Our target is a DUF1292 domain-containing protein from Eubacteriales, with this sequence, possibly a single domain: MESFYMQGDDKRLYFRNYNRIPDEEEYKMIMQCLKNAECVILDKKMGPYCDIIRCIYKENEFDVVRTIDGDGTFIYSDNHDVLEELEAVFKHD

We start from this 67-residue minibinder: GRLSEEKLEEIVRFAFYTFSALKRKYGGRLSEDEIIREAIKRVADYYELSDEQIAQVRTRLREKINQ

Folding the sequences together gives this model.
Amino acid sequence: MESFYMQGDDKRLYFRNYNRIPDEEEYKMIMQCLKNAECVILDKKMGPYCDIIRCIYKENEFDVVRTIDGDGTFIYSDNHDVLEELEAVFKHD
Amino acid sequence: GRLSEEKLEEIVRFAFYTFSALKRKYGGRLSEDEIIREAIKRVADYYELSDEQIAQVRTRLREKINQ
């Protein structure tokens, strides 16, 4: 699984979907990687256009944001340092 | 009435991610202000917010976007 940042935005970690896997499958792969890295899953809130899953990795909070319109899943944090740690979690080869 | 701080934070978080998704999809065609208005409209409809509560959300969302 490959993650990336958009230019000028170091607070949102996105995921490439080159194989066009379904959004549900992509979400499950992301969550499994987080569980394997021993991230703590706090709660899930369902909203109008996204679900927010609040998580902790090495004592730093982040959100997994699952969009409802089929636009995929991304990770958000005000603390870029946790996103740098998470890049290693999602690194493939 | 006004939203509690806890509820306001929840709603603003949803508005912020809605804004982010809309900006990614329409950022080349709509202004930031138009995207903010649409994001607020969506959470206001979902939560059935009053005009006072919408003002609370709008202020906080603009602050968060400018961080």

The site spans several target strands, which present hydrophobic Ile52, Val65, Phe74 and Tyr76 alongside charged Arg12 and Asp63. One target loop adds Gly47, Pro48 and Tyr49, and another adds Asp69 and Asp71. The binder meets this surface mainly through its first helix, while its second helix reaches the Pro48 loop.

Every structure and every verdict on binding here comes from computation, not measurement. Each variant is built on the best design so far and compared with it, and replacements, always in the binder, are carried forward only where I say so.

## Variant 1: position 67

What p.Gln67Asn produces is essentially unaltered predicted binding. The binder's terminal glutamine only grazes target Lys11 and Asp78, and the shorter asparagine still brushes Lys11. There seems to be little here to lose.

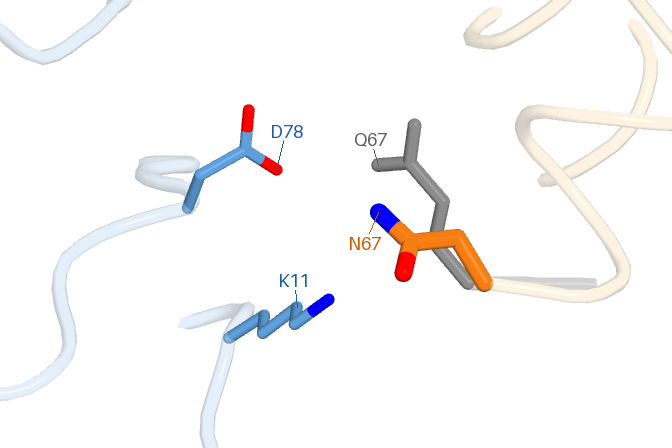
Here is p.Gln67Asn, with the old side chain gray, the new one orange, and target Lys11 and Asp78 blue. Only one of the repeated predictions is pictured each time, with dashes for its possible hydrogen bonds; the description keeps to bonds found in a majority of the models.

## Variant 2: positions 16 and 42

The pair p.Phe16Leu and p.Arg42Lys seems not to matter for modelled binding. In the first helix, leucine keeps phenylalanine's contact with target Tyr76 but gives up Arg12. In the second, lysine rests against target Tyr49 as arginine does, one long, positive side chain standing in for another.

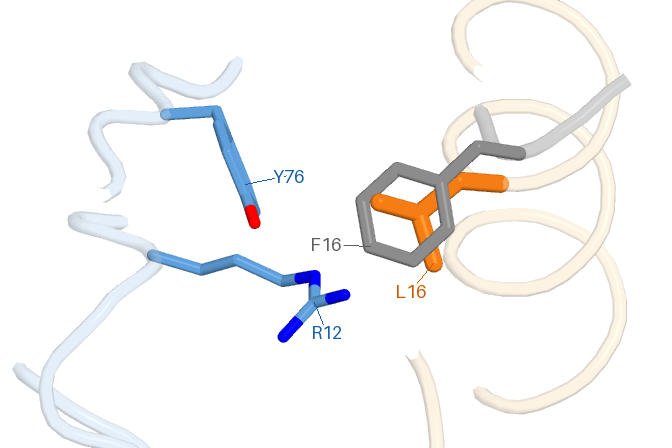
We see p.Phe16Leu beside target Arg12 and Tyr76.

## Variant 3: positions 14 and 17

Should p.Phe14Trp and p.Tyr17Val be adopted, the target is expected to be held far more weakly. Binder Phe14 lies against target Lys45 through Pro48, plus Cys50 and Ile52. A helical turn away, binder Tyr17 covers target Ile52, Val65, Phe74 and Tyr76 and hydrogen-bonds to Asp63. The variant cannot be placed reliably on the target. Tryptophan may crowd its space and valine may leave a gap, but we cannot separate their effects.

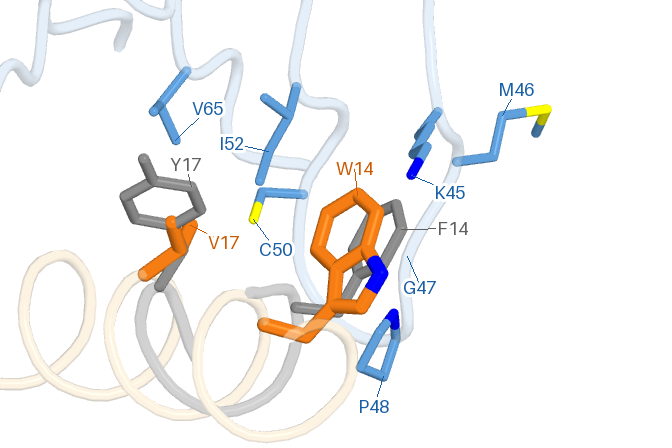
This view shows p.Phe14Trp and p.Tyr17Val with target Lys45 through Pro48, Cys50, Ile52 and Val65.

## Variant 4: position 21

What p.Ala21Ile gives us is tighter predicted binding. Alanine at this first-helix position has no consistent partner, whereas isoleucine reaches target Thr67. The larger hydrophobic side chain probably fills space that alanine leaves empty. We carry Ile21 forward in the new best design so far.

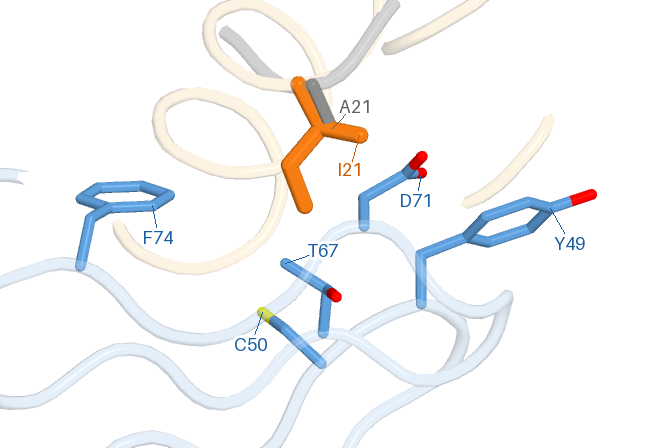
Here p.Ala21Ile appears among target Tyr49, Cys50, Thr67, Asp71 and Phe74.

## Variant 5: position 21

The replacement p.Ile21Lys seems to hurt computed binding badly. Lysine trades the contact with target Thr67 for salt bridges to Asp69 and Asp71, and binder Arg13 comes away from target Ile52. Salt bridges look attractive, but charged groups pay a price for shedding water, and these apparently fail to make up for the lost packing.

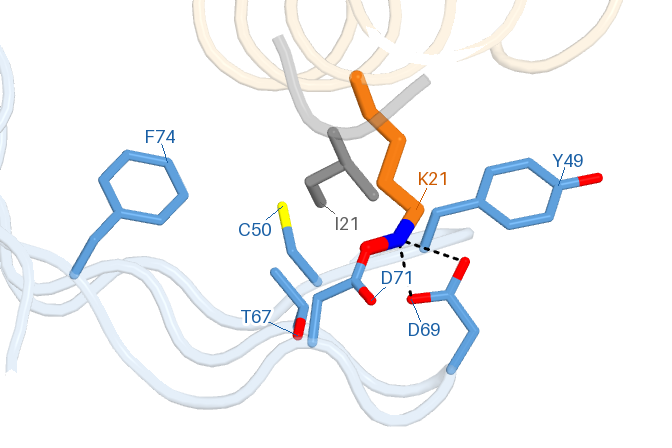
We see p.Ile21Lys with target residues including Thr67, Asp69 and Asp71.

## Variant 6: positions 17 and 25

Adopt p.Tyr17Ser with p.Lys25Arg, and the predicted hold becomes far weaker. Beforehand, binder Tyr17 spreads across the target's strands and binder Lys25 pairs with target Asp71. Afterward, no dependable bound arrangement emerges. I suspect the loss of the ring, since arginine preserves lysine's charge.

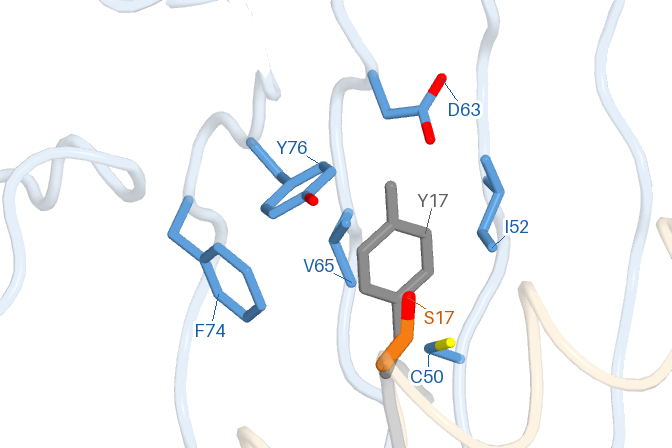
This is p.Tyr17Ser near target Ile52, Asp63, Val65, Phe74 and Tyr76.

## Variant 7: positions 10 and 25

What p.Glu10Gln and p.Lys25Arg yield is much the same modelled binding. Binder Glu10 leans on target Lys45, which glutamine only skims, and Arg25 keeps the salt bridge to target Asp71. Arginine being tolerated here points to serine as the previous variant's problem.

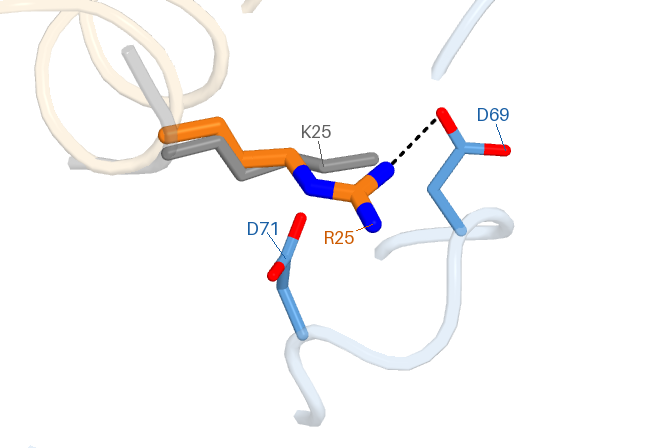
Here p.Lys25Arg is drawn with target Asp69 and Asp71.

## Variant 8: position 13

As for p.Arg13Lys, it seems to make little difference to predicted binding. Both side chains touch target Ile52 and form a salt bridge with Asp63. Lysine avoids arginine's close approach to the like-charged target Arg54, with no evident reward.

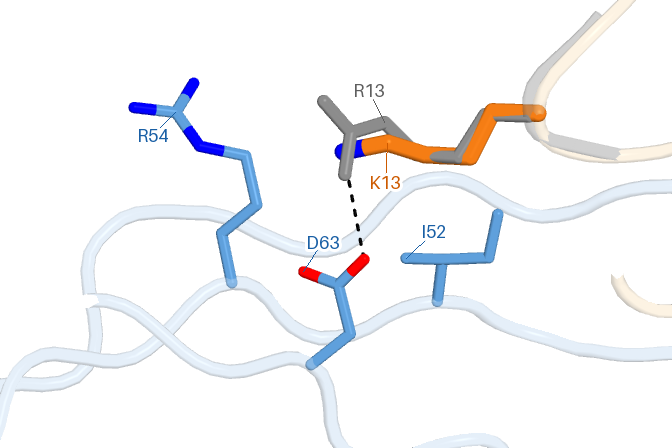
We see p.Arg13Lys with target Ile52, Arg54 and Asp63.

## Variant 9: position 17

Should we take p.Tyr17Glu, the computed grip will be far weaker. There is no trustworthy complex to inspect, so we reason from the old contacts. Glutamate removes the ring that covers the target's hydrophobic patch, and it would bring negative charge toward target Asp63, tyrosine's hydrogen-bond partner. This time, position 17 alone accounts for the loss.

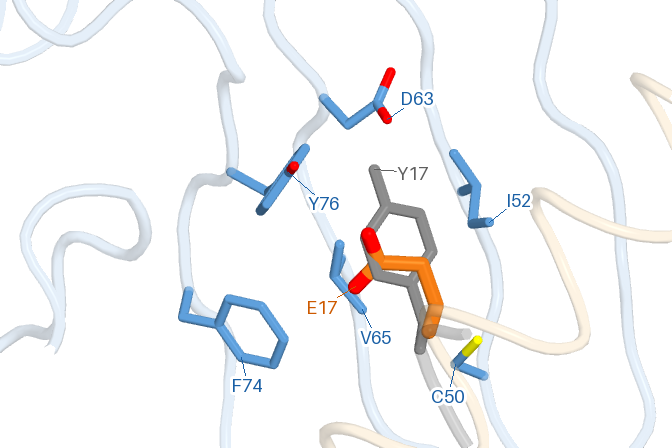
This view places p.Tyr17Glu among target Ile52, Asp63, Val65, Phe74 and Tyr76.

## Variant 10: positions 25 and 46

What comes of p.Lys25Arg with p.Tyr46His is roughly unchanged predicted binding. Arginine keeps the bridge to target Asp71 and adds a hydrogen bond to the backbone of Asp69. In the second helix, histidine retains tyrosine's contact with target Pro48 but not Gly47. The changes may cancel, or both may be minor.

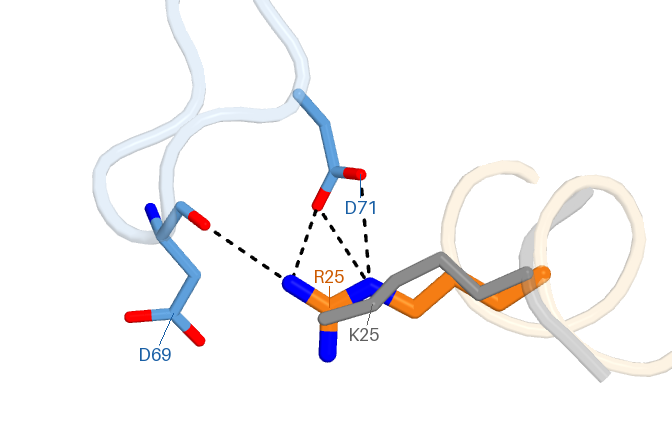
Target Asp69 and Asp71 appear beside p.Lys25Arg.

## Variant 11: position 14

On its own, p.Phe14Val appears to do great harm to modelled binding. Valine keeps only target Ile52, losing Lys45 through Pro48 and Cys50. Binder Arg13 also leaves Ile52, although binder Ile21 picks up target Tyr49 and Cys50. A short side chain, even a hydrophobic one, apparently cannot span what the ring spans.

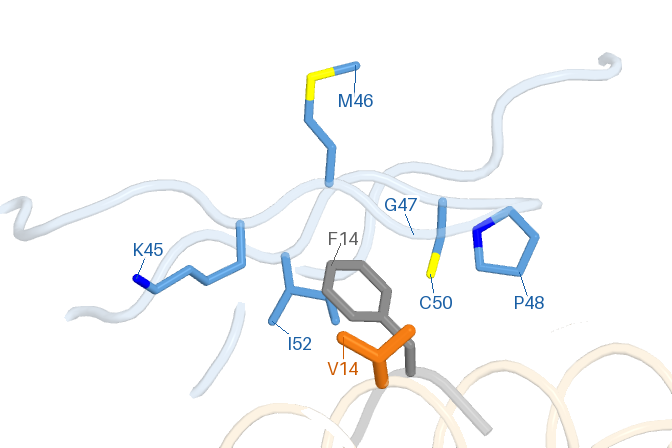
Here is p.Phe14Val with target Lys45 through Pro48, Cys50 and Ile52.

## Variant 12: positions 16 and 24

If p.Phe16Tyr and p.Arg24Thr go in, the target is predicted to be held more weakly. Tyrosine stays against target Tyr76 and adds packing and a hydrogen bond with Arg12. Threonine, however, hardly reaches target Tyr14, where arginine rests. That loss may outweigh the gain, though neither replacement is tested alone.

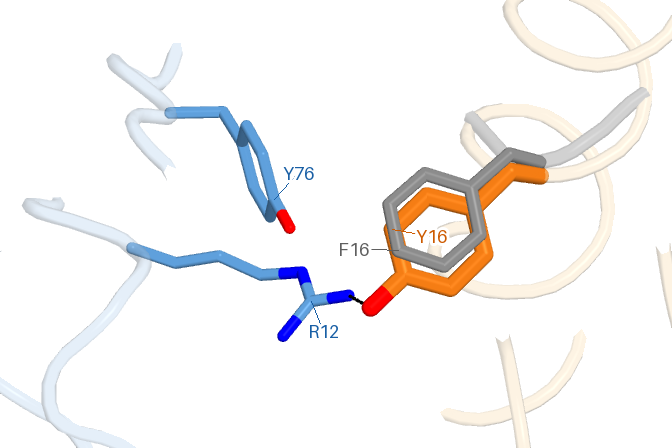
We see p.Phe16Tyr with target Arg12 and Tyr76.

## Variant 13: positions 14 and 24

What p.Phe14Trp and p.Arg24Asp produce is far weaker predicted binding. The binder's placement becomes uncertain, leaving no new contacts to read. Tryptophan may be too bulky for phenylalanine's place by the target's Pro48 loop, or aspartate may be a poor substitute for arginine against target Tyr14, or both.

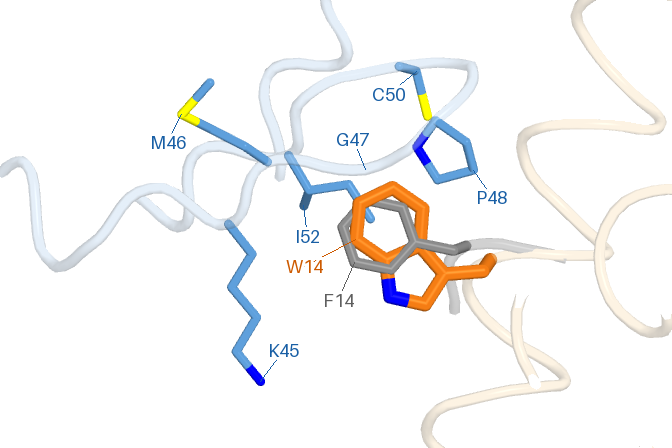
This is p.Phe14Trp beside target Lys45 through Pro48, Cys50 and Ile52.

## Variant 14: positions 10 and 24

Together, p.Glu10Lys and p.Arg24Gly seem to damage computed binding severely. Again we have no reliable complex. Lysine would put positive charge where glutamate meets target Lys45, while glycine removes the side chain touching target Tyr14 and may loosen the helix. Either could be responsible.

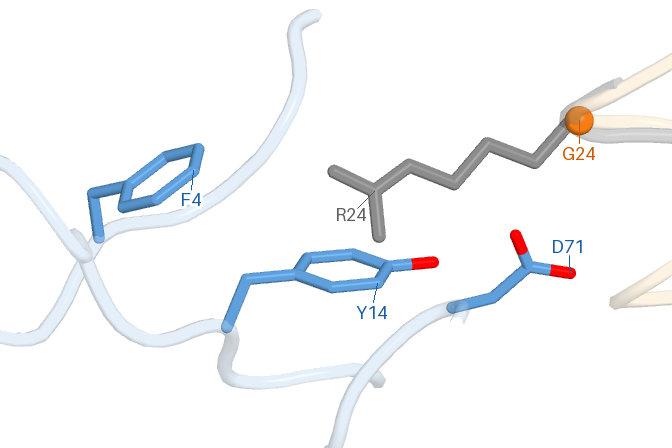
Here p.Arg24Gly is shown with target Phe4, Tyr14 and Asp71.

## Variant 15: positions 16 and 25

Should p.Phe16Leu and p.Lys25Arg be adopted, the expected hold is about equally tight. Leucine takes over the contact with target Tyr76, suggesting that a ring is optional here. Arginine again keeps the bridge to target Asp71 and adds a backbone hydrogen bond at Asp69, without an evident net benefit.

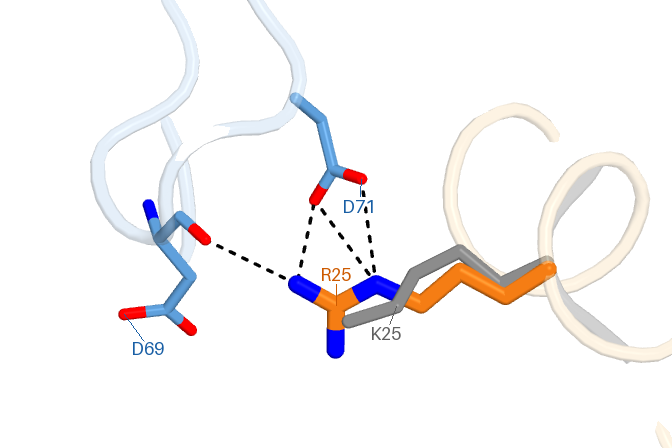
This close-up shows p.Lys25Arg and target Asp69 and Asp71.

## Variant 16: positions 42 and 46

What p.Arg42Ile and p.Tyr46Trp produce is far tighter predicted binding. Both sit in the second helix. Isoleucine keeps arginine's contact with target Tyr49 and adds Pro48, while tryptophan lays a larger ring system on the same Gly47 and Pro48 that tyrosine meets. Binder Ile21 and Leu22 now also touch target Tyr49.

The likely explanation is a closer hydrophobic wrap around this loop, whose glycine, proline and tyrosine suit nonpolar and aromatic partners. The credit belongs to the pair, and both join Ile21 in the best design so far.

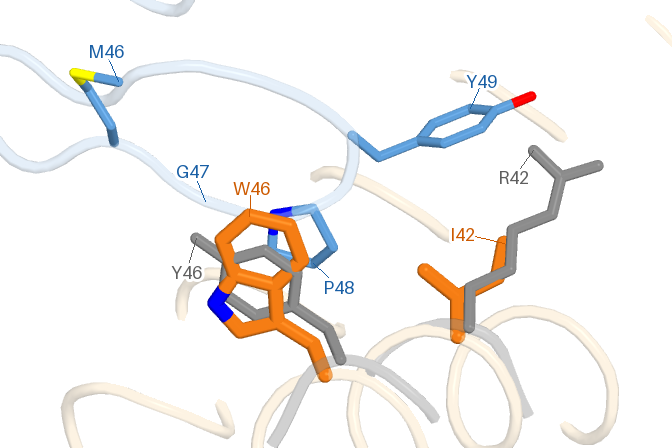
We see p.Arg42Ile and p.Tyr46Trp with target Met46, Gly47, Pro48 and Tyr49.

## Variant 17: position 14

In this new background, p.Phe14Val seems once more to hurt modelled binding greatly. Of the ring's target partners, only Ile52 remains. Binder Arg13, Ser20 and Arg24 also lose their packing against target Ile52, Arg12 and Met6, respectively, which suggests a disturbance along the first helix.

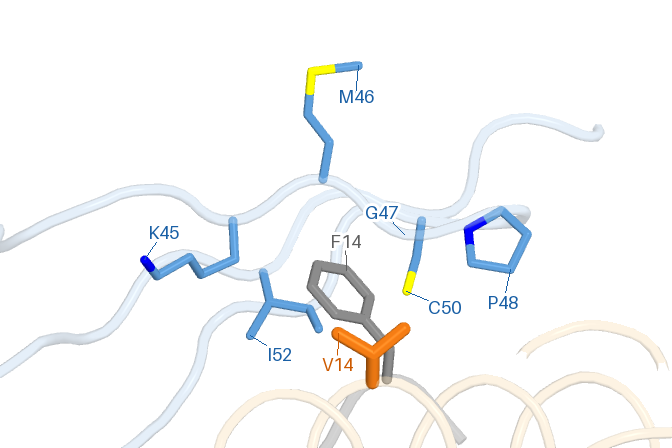
Target Lys45 through Pro48, Cys50 and Ile52 are drawn around p.Phe14Val.

## Variant 18: positions 14 and 16

With p.Phe14Ser and p.Phe16Ile in place, the target is expected to be held far more loosely. Serine merely brushes target Gly47, Pro48 and Ile52, and isoleucine keeps target Tyr76 but drops Arg12. Binder Arg13, Ser20 and Arg24 lose the same contacts as with Val14, so position 14 is the likelier cause. Binder Trp46 gains packing and a backbone hydrogen bond with target Met46, apparently too little to compensate.

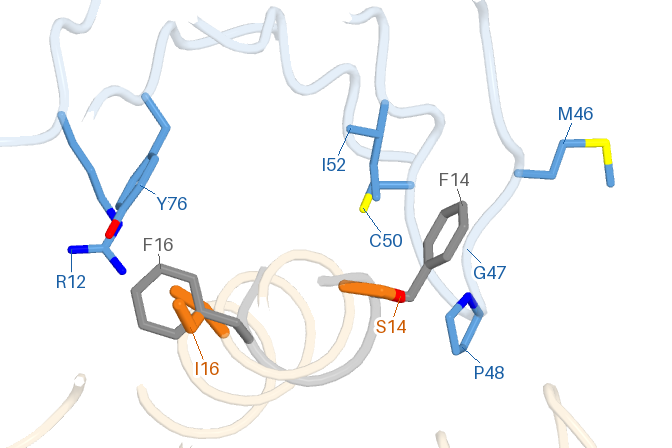
Here are p.Phe14Ser and p.Phe16Ile with target residues including Arg12, Gly47, Pro48, Ile52 and Tyr76.

## Variant 19: positions 21 and 58

What p.Ile21Arg and p.Arg58Ser bring is far weaker computed binding. Arg21 stays against target Tyr49 but exchanges Thr67 for salt bridges to Asp69 and Asp71. Binder Arg13 leaves target Ile52 and pairs with Glu61, while binder Ser20 and Leu22 lose packing against target Arg12 and Tyr49. Position 58, in the third helix, has no lasting target contact before or after. The resemblance to Lys21 implicates position 21, though an indirect effect of Ser58 remains possible.

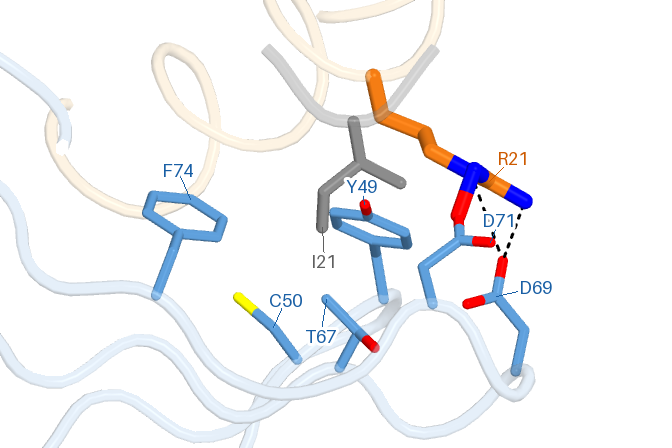
We see p.Ile21Arg with target residues including Tyr49, Thr67, Asp69 and Asp71.

## What this target wants

The best design overall is variant 16, which carries p.Ala21Ile, p.Arg42Ile and p.Tyr46Trp. Its interface is modelled with confidence, and its predicted binding is far better than the starting design's.

Here is its sequence: GRLSEEKLEEIVRFAFYTFSILKRKYGGRLSEDEIIREAIKIVADWYELSDEQIAQVRTRLREKINQ

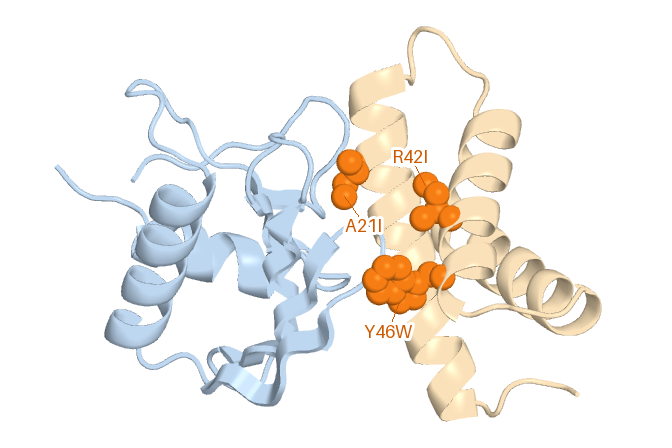
The whole final complex shows the target in pale blue and the binder in pale orange, with side chains that differ from the start as orange spheres.

The predictions favor a hydrophobic center on the binder's first helix. That means phenylalanine at 14, reaching from target Ile52 to Gly47; tyrosine at 17, covering the strands and hydrogen-bonding to target Asp63; and isoleucine at 21, against target Thr67 and Tyr49. On the second helix, they favor branched Ile42 together with aromatic Trp46 around the target's Pro48 loop.

Around that center, they accept arginine or lysine at binder positions 13 and 25, facing target aspartates, and phenylalanine or leucine at 16. They also support keeping the long Arg24 against target Tyr14, although it is only ever replaced alongside another residue.

They argue against shrinking position 14, removing the ring at 17 or putting positive charge at 21, and less conclusively against tryptophan at 14. On this target, the predictions favor preserving close hydrophobic packing over trading it for extra salt bridges.